The starting design is a nanobody that sits against a Tox-REase-7 domain-containing protein from Microlunatus flavus, mainly through CDR3. The structures and binding effects described here are predicted by computation and have not been measured. Numbering is sequential along each chain, without an antibody scheme.

Target: MSERAFTYQSHAEGARSSVERGRSEAPALEYTRENGKAGRVRFDGVDEGTMIDRKLSIYSSKKTENQIRRQSRAAEQNGMDVRWEVPTRKEADRATRLFARVGASNMTVIVVPE

Starting nanobody: QVQLQESGGGLVQAGGSLRLSCAASGRTSSIAVAGWFRQAPGKEREFVAAVSLSRGSTYYADSVKGRFTISRDNAKNTVFLQMNSLKPEDTAVYYCAGDKKNIYERDPRYYDYWGKGTQVTVSS

The two are predicted to dock like this:
Amino acid sequence: MSERAFTYQSHAEGARSSVERGRSEAPALEYTRENGKAGRVRFDGVDEGTMIDRKLSIYSSKKTENQIRRQSRAAEQNGMDVRWEVPTRKEADRATRLFARVGASNMTVIVVPE
Amino acid sequence: QVQLQESGGGLVQAGGSLRLSCAASGRTSSIAVAGWFRQAPGKEREFVAAVSLSRGSTYYADSVKGRFTISRDNAKNTVFLQMNSLKPEDTAVYYCAGDKKNIYERDPRYYDYWGKGTQVTVSS
């Protein structure tokens, strides 16, 4: 992960990771996967009942869709929502299309310039 | 095809509270996110708060977080802004806005619908 991306992520509300501390202290949710096994999803921050993930770029890929599925499932099991924070409206539009494609109704996006 | 109307503005002393309402009419199902903006004289319109109408999740500007609460009553097609611990710098015309997309946007240019505004004046 680039320093630019890590710095952007470290400014999320409630972030525990920073350039100085690394990612190991990031907020996380424990959940039950579809196969019944325990899982854990890390986020960049937390704001009350909302888990926060910051992304400089949104890629329309199966990897991204799988991340959305995991985040959405983990948040729902914990009574929480997910908010993606992206630097431009173009990226926000792309995120909303992916959320709709996956059916992640507990996920929203906000534009937060770098 | 959507009309937004603010109410509840007025004069209040510093430290006081006001509750603003925004009533929506027309094709209200087209609004995904409702927000509040404010504009002080000589300043640009700035973001205050937003709520997702489907999910109820909220987002606040740093300057109001902890003092203001946005909420919605979907049955009445109404959004509220509860303003507590008011300061003279909160003095502004407050505008209700609606976005067709489920995106929290701080740039007013991306909101599709606007009310006419309601004046809030906070005296010291």
């Amino acid at each position: 992960m680039s320093e630019r991306a890590f710095t952007y992520q470290s400014h999320a509300e409630g972030a525990r990771s920073s350039v100085e501390r690394g990612r190991s202290e990031a907020p996380a949710l424990e959940y039950t996967r579809e196969n019944g096994k325990a899982g854990r999803v890390r986020f960049d921050g937390v704001d009350e009942g909302t888990m926060i993930d910051r992304k400089l770029s949104i890629y329309s890929s199966k990897k991204t869709e799988n991340q959305i599925r995991r985040q959405s499932r983990a948040a729902e099991q914990n009574g929480m929502d997910v908010r993606w924070e992206v630097p431009t409206r173009k990226e926000a539009d792309r995120a909303t299309r992916l959320f709709a494609r996956v059916g992640a109704s507990n996920m929203t996006v906000i534009v937060v310039p770098e | 095809q959507v009309q937004l109307q603010e109410s509840g503005g007025g004069l209040v002393q510093a430290g006081g509270s006001l509750r603003l309402s925004c009533a929506a009419s027309g094709r209200t199902s087209s609004i995904a996110v409702a927000g509040w903006f404010r504009q002080a004289p000589g300043k640009e319109r700035e973001f205050v708060a937003a709520v997702s109408l489907s999910r109820g999740s909220t987002y606040y500007a740093d300057s109001v977080k902890g003092r203001f609460t946005i909420s919605r009553d979907n049955a009445k097609n109404t959004v509220f802004l509860q303003m507590n611990s008011l300061k003279p710098e909160d003095t502004a015309v407050y505008y209700c806005a609606g976005d067709k997309k489920n995106i929290y946007e701080r740039d007013p240019r991306y909101y599709d619908y606007w009310g006419k505004g309601t004046q809030v004046t906070v005296s010291s």

In CDR3, Y104 forms backbone hydrogen bonds with target strand residues V109 and V111 and rests against target R83 and I110. Binder I103 lies between that strand and a helix, touching target R89, A92, D93, T96 and V109. Binder D99 and E105 form salt bridges with target R89, and binder K101 with target D93. In CDR2, Y59 contacts target R83 and I110, while R55 pairs with target E76 and D81. Framework K65 pairs with target D47.

All replacements are in the binder. Each trial modifies, and is compared with, the current lead, initially the starting design.

## Trial 1

R55N with Y104R gives a large predicted loss. The pair removes the salt bridges to target E76 and D81 and puts a positive charge where a ring met target R83 and I110. Either could matter, but no reliable bound structure emerges.

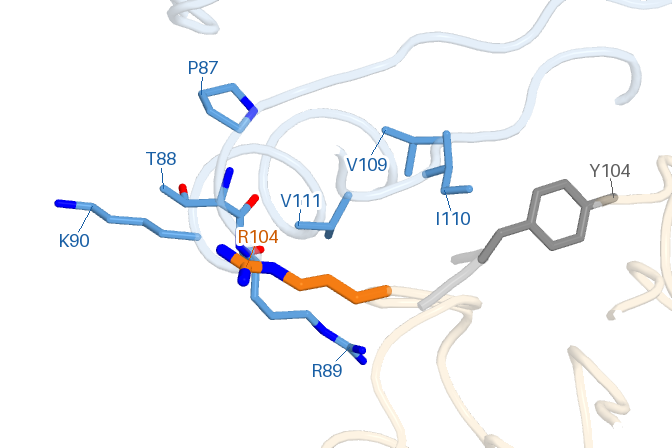
Y104R is overlaid on the earlier pose near target V109, I110 and V111, with the old side chain gray, the new one orange and target residues blue. These views use one predicted model apiece and draw its polar contacts as dashes; the text goes by what most predictions agree on, which may be fewer bonds.

## Trial 2

K101Y, I103M and Y110K are expected to reduce affinity sharply. The binding geometry becomes uncertain. Plausible causes include losing the charge that paired with target D93, reshaping position 103, and placing lysine where tyrosine lay against positive target R89.

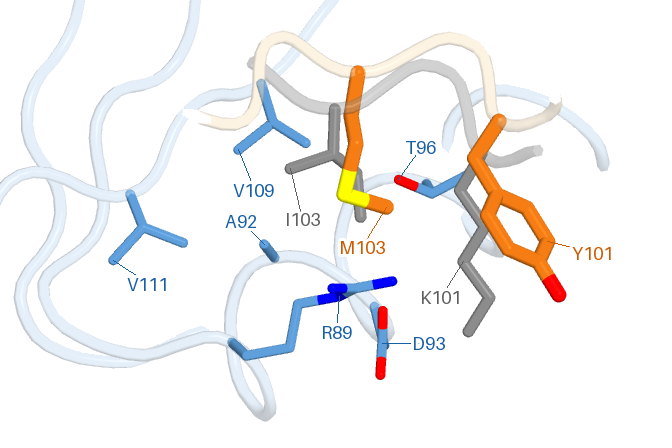
I103M and K101Y are shown with target R89, A92, D93 and T96.

## Trial 3

The T58E, I103K variant is expected to be a much weaker binder. Binder T58 only grazed target R83, whereas I103 nestled against target A92 and V109, nonpolar neighbors that probably suit lysine poorly. No dependable pose is available to check this.

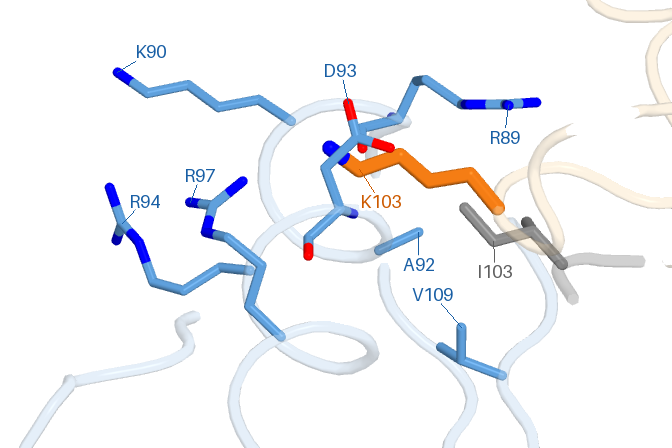
I103K is overlaid on the earlier pose near target R89, A92, D93 and V109.

## Trial 4

Y104G, E105M and Y110E together are predicted to be very harmful. They remove the ring against target I110, a salt bridge to target R89 and a second ring beside that arginine. The complex is too uncertain to apportion blame.

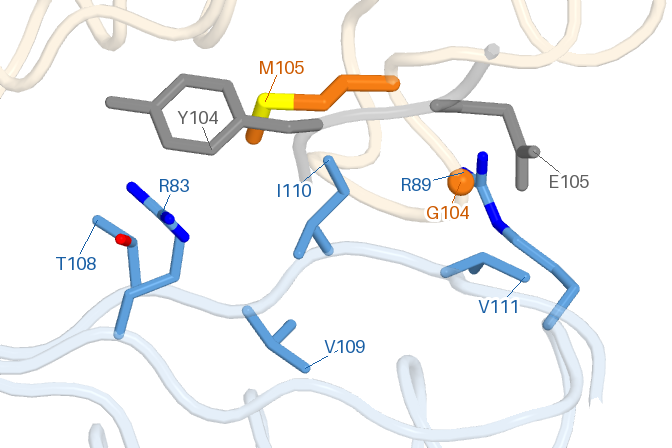
Y104G and E105M are overlaid on the earlier pose near target R89, I110 and V111.

## Trial 5

S52L, in CDR2, is predicted to be harmless, with no clear benefit. Leucine reaches target T108, where serine had no lasting contact, and binder S57 gains a hydrogen bond to target D81. The added contacts apparently contribute little, and the starting design remains the current lead.

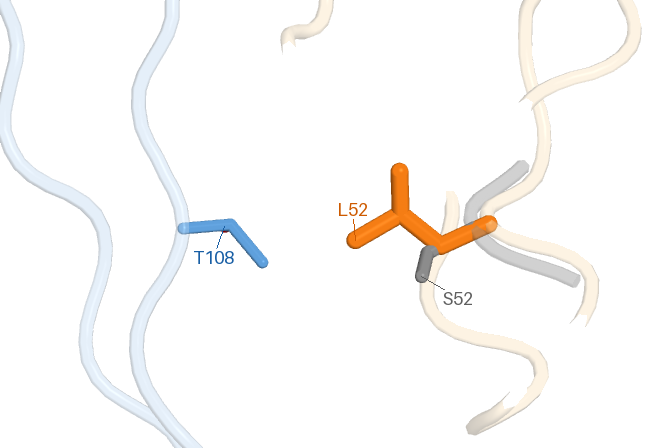
S52L is shown with target T108.

## Trial 6

N102F, I103V and R106S bring a large predicted loss. Position 102, which brushed the target, becomes bulky, while shorter side chains may weaken the contacts of 103 with the helix and 106 with target V112. The new contacts cannot be reliably modelled.

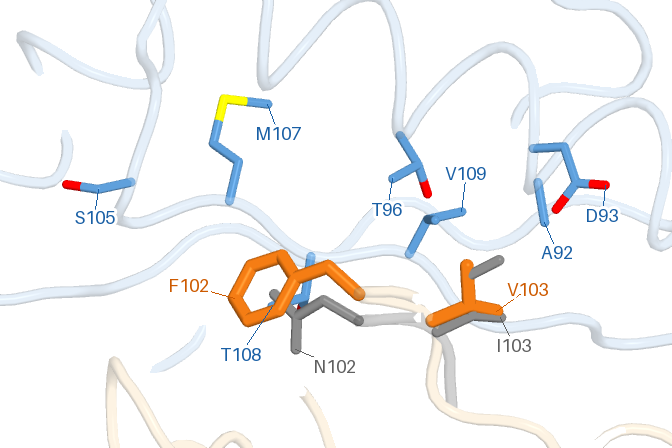
I103V and N102F are shown with target A92, T96, T108 and V109.

## Trial 7

N102E with Y104F is expected to enhance affinity greatly. Phenylalanine keeps the backbone hydrogen bonds and the contact with target I110, but rests against target T108 instead of R83. A ring without a hydroxyl may suit this strand surface better. Binder E102 makes only glancing contacts, though the two effects cannot be separated. This variant becomes the current lead.

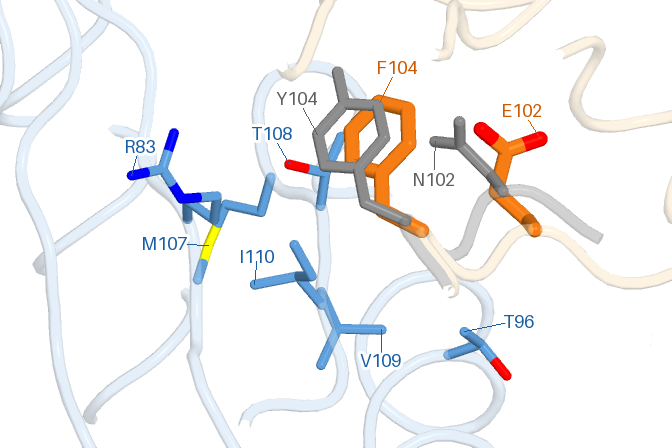
Y104F and N102E are shown with target R83, T96, T108 and I110.

## Trial 8

D99P, I103P and R106K are predicted to be very harmful, and no trustworthy pose results. Binder D99 had paired with target R89, and R106 had hydrogen-bonded to the backbone of target V111. Prolines restrict the backbone and may distort CDR3 beside its strand pairing.

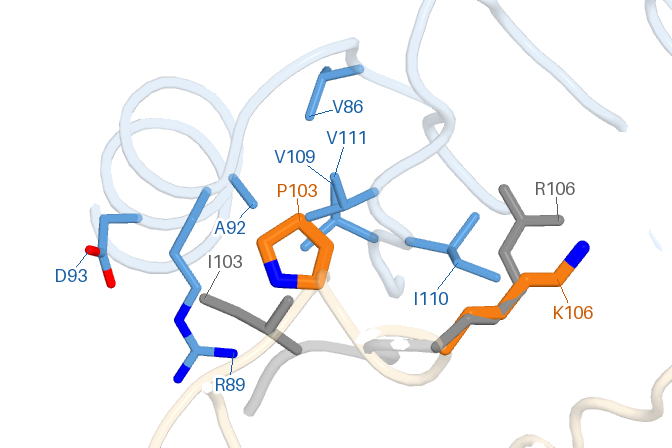
I103P and R106K are overlaid on the earlier pose near target R89, A92, V109 and V111.

## Trial 9

K101A is expected to reduce affinity. Lysine lay against target D93 and formed a salt bridge with it, whereas alanine only skims target R89. A new hydrogen bond from binder R55 to the backbone of target A104 apparently does not compensate.

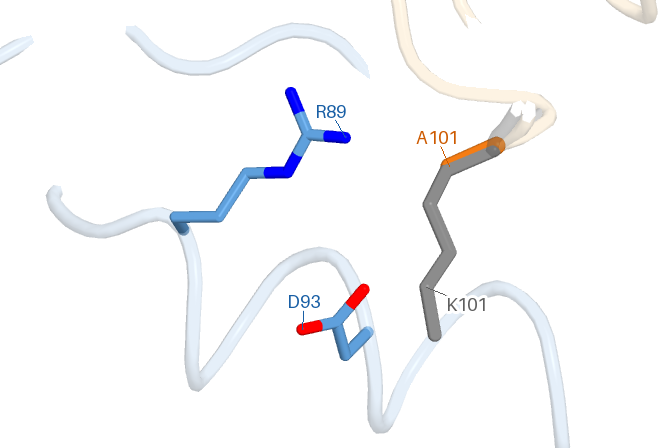
K101A is shown with target R89 and D93.

## Trial 10

With F104S, E105Y and R106S, the design is expected to be a far weaker binder. Its placement is unresolved, perhaps because three consecutive side chains are lost: the ring on target T108 and I110, an acid paired with target R89, and the arginine bonded to target V111.

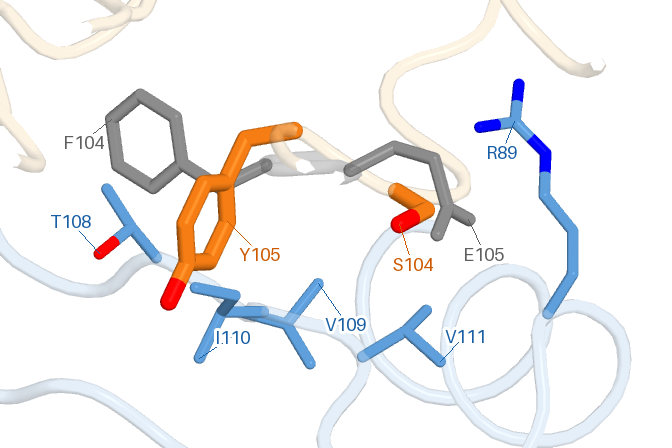
F104S and E105Y are overlaid on the earlier pose near target R89, T108, I110 and V111.

## Trial 11

D99G with F104L produces a large predicted loss. Glycine gives up the salt bridge to target R89. Leucine preserves the backbone pairing and touches target I110, but no longer T108. Binder K65 also loses target D47, suggesting a wider shift of the interface.

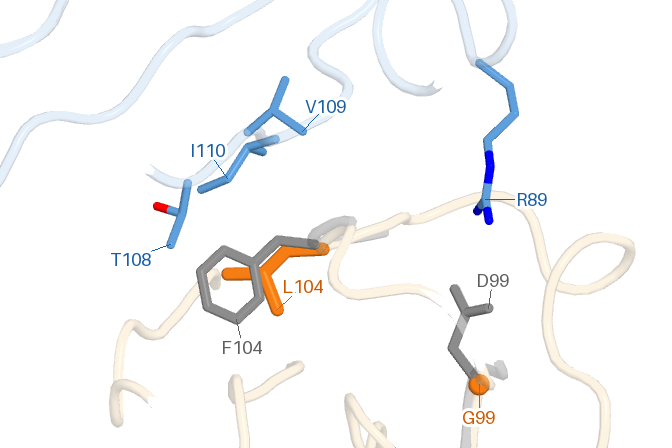
F104L and D99G are shown with target R89, T108, V109 and I110.

## Trial 12

S57T with K101R is predicted to be harmful. Threonine adds contact with target T108. Arginine keeps the salt bridge to target D93 but approaches target R97, where like charges may repel. Binder I103 also loses target T96, and binder R106 its hydrogen bond to target V111.

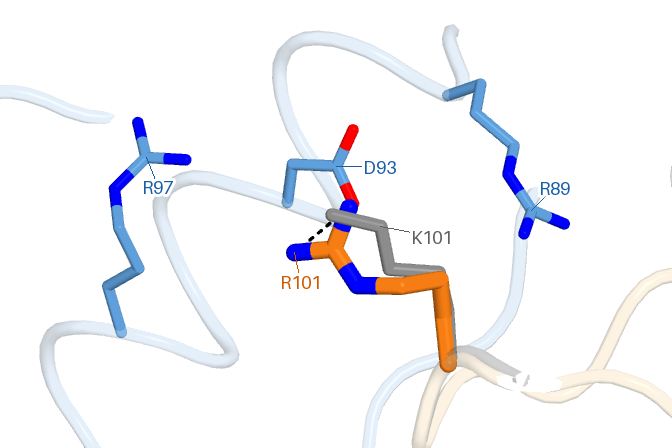
K101R is shown with target R89, D93 and R97.

## Trial 13

S52L, E105D and Y110E give a predicted gain. Binder E110 keeps tyrosine's contact with target R89 and adds a salt bridge, while the shorter D105 retains its own. A third acid around this arginine is a plausible cause, although no trial isolates it. Binder L52 only grazes target T108. All three replacements enter the current lead.

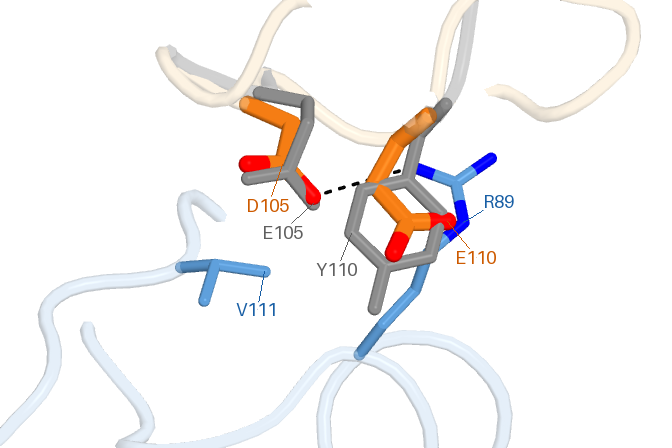
E105D and Y110E are shown with target R89 and V111.

## Trial 14

Y59F is expected to reduce affinity sharply. Without its hydroxyl, the ring still meets target I110 but loses R83. The salt bridge from binder K65 to target D47 disappears, as does a hydrogen bond from binder R55 to the backbone of target M107. The hydroxyl may help position this side of the nanobody.

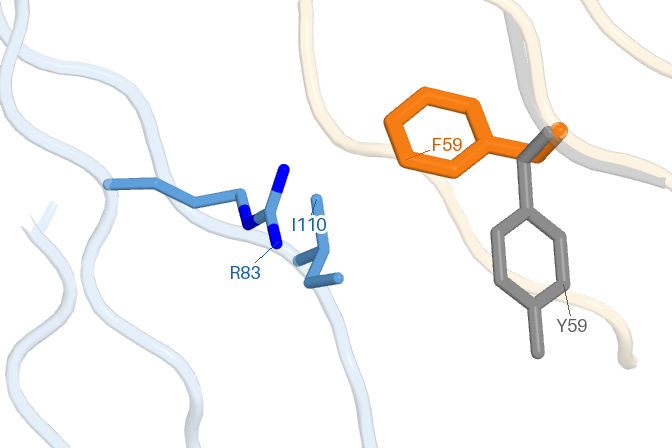
Y59F is shown with target R83 and I110, with the old binder overlaid on the new pose.

## Trial 15

For D99L, the outcome is a predicted loss. Leucine cannot replace the salt bridge and scarcely reaches target R89, and binder E110 packs less closely against that arginine. Charge appears more useful here than nonpolar bulk.

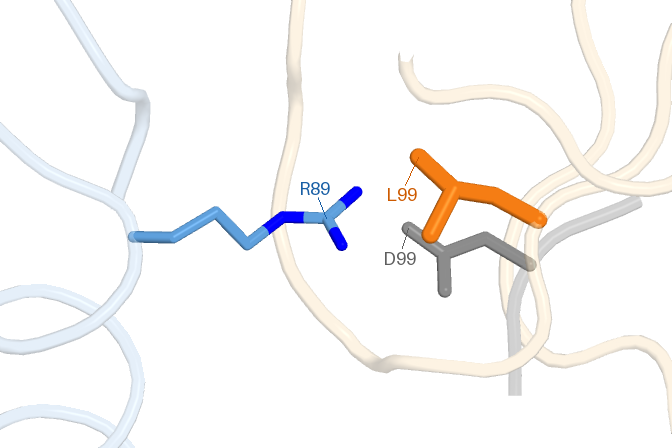
D99L is shown with target R89.

## Trial 16

V33T, in CDR1, is predicted to be helpful. Neither residue makes lasting contact with the target, so the effect is probably indirect. Binder E102 gains a backbone hydrogen bond to target T96, and binder I103 and F104 settle against target V109, although I103 loses target D93. The replacement joins the current lead.

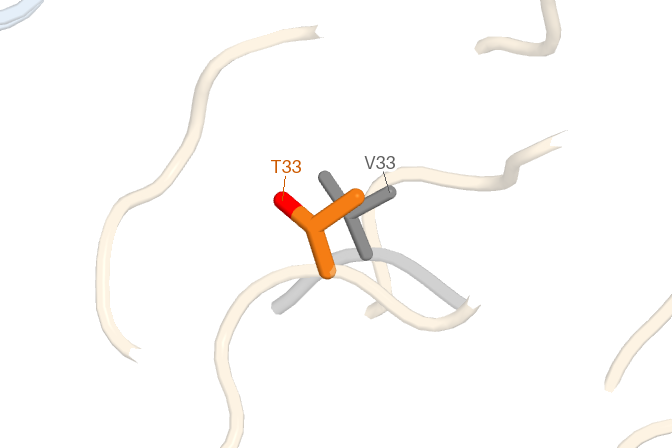
V33T is shown with no target residue close enough to be drawn.

## Trial 17

Combining R55Q, Y59F and E110D is expected to yield a much weaker binder. Glutamine exchanges the hydrogen bond to target M107 for contact with target T108, and aspartate loses the salt bridge to target R89 while gaining a backbone hydrogen bond to it. Position 59 again loses target R83, and Y59F alone already caused a large predicted loss.

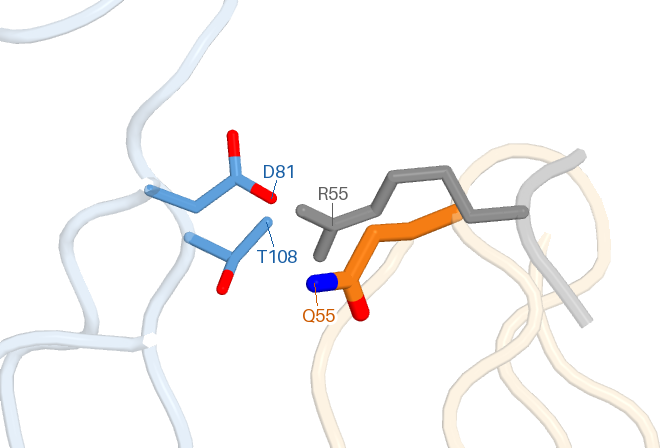
R55Q is shown with target D81 and T108, with the old binder overlaid on the new pose.

## Trial 18

S57T, Y59F and F104G are predicted to be very harmful. Glycine retains the backbone pairing but loses the ring's contacts with target T108, V109 and I110, and binder T57 makes only faint contacts. As in both earlier Y59F variants, target R83 loses the ring and D47 its salt bridge, so glycine's share is unclear.

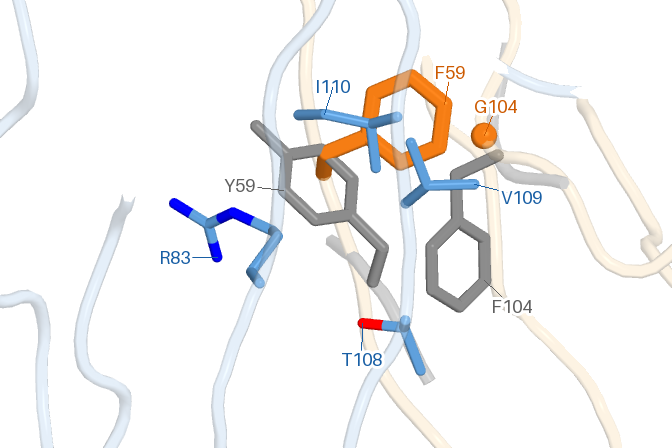
F104G and Y59F are shown with target R83, T108, V109 and I110.

## Trial 19

D105M is expected to reduce affinity. Aspartate paired with target R89 and lay against target V111, whereas methionine only brushes both. The missing charge is the likely cause, and the current lead stands.

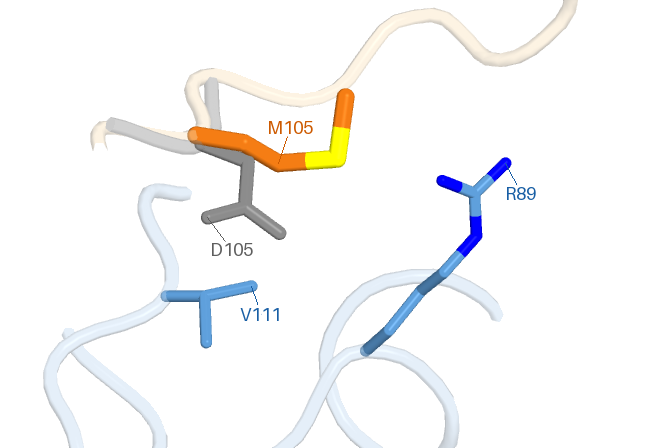
D105M is shown with target R89 and V111.

## The final design and the target's preferences

The best design comes from trial 16 and carries V33T, S52L, N102E, Y104F, E105D and Y110E. It shows a large predicted gain over the start, with a confidently modelled interface.

Final nanobody: QVQLQESGGGLVQAGGSLRLSCAASGRTSSIATAGWFRQAPGKEREFVAAVLLSRGSTYYADSVKGRFTISRDNAKNTVFLQMNSLKPEDTAVYYCAGDKKEIFDRDPREYDYWGKGTQVTVSS

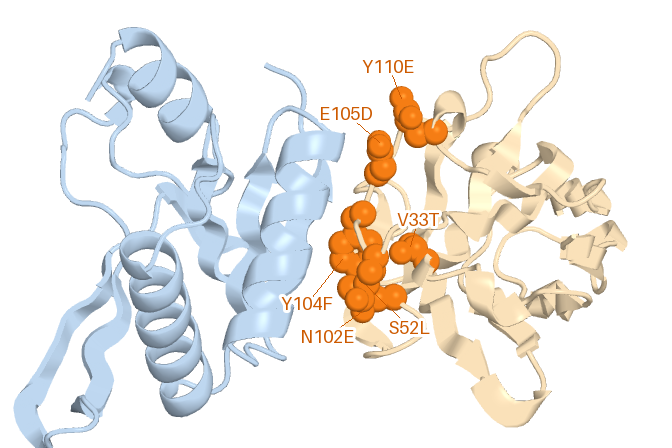
The final complex shows the target in pale blue, the binder in pale orange and the side chains that differ from the start as orange spheres.

The predictions favor a CDR3 that pairs its backbone with target V109 and V111 and covers that strand with phenylalanine at binder position 104. Isoleucine at 103 fits against target R89, A92 and V109, though its alternatives were tested only in combinations. Around target R89, acids are favored at binder positions 99 and 105 and, less certainly, 110. Lysine at 101 suits target D93. Outside CDR3, the predictions favor tyrosine at binder position 59, against target R83 and I110, and threonine at 33, with the bridge from binder K65 to target D47 preserved.

The changes most clearly disfavored are removing the hydroxyl at 59, making 99 or 105 nonpolar, and trimming 101 to alanine. Combined replacements also argue against nonaromatic residues at 104, prolines in CDR3 and positive charge close to target R97.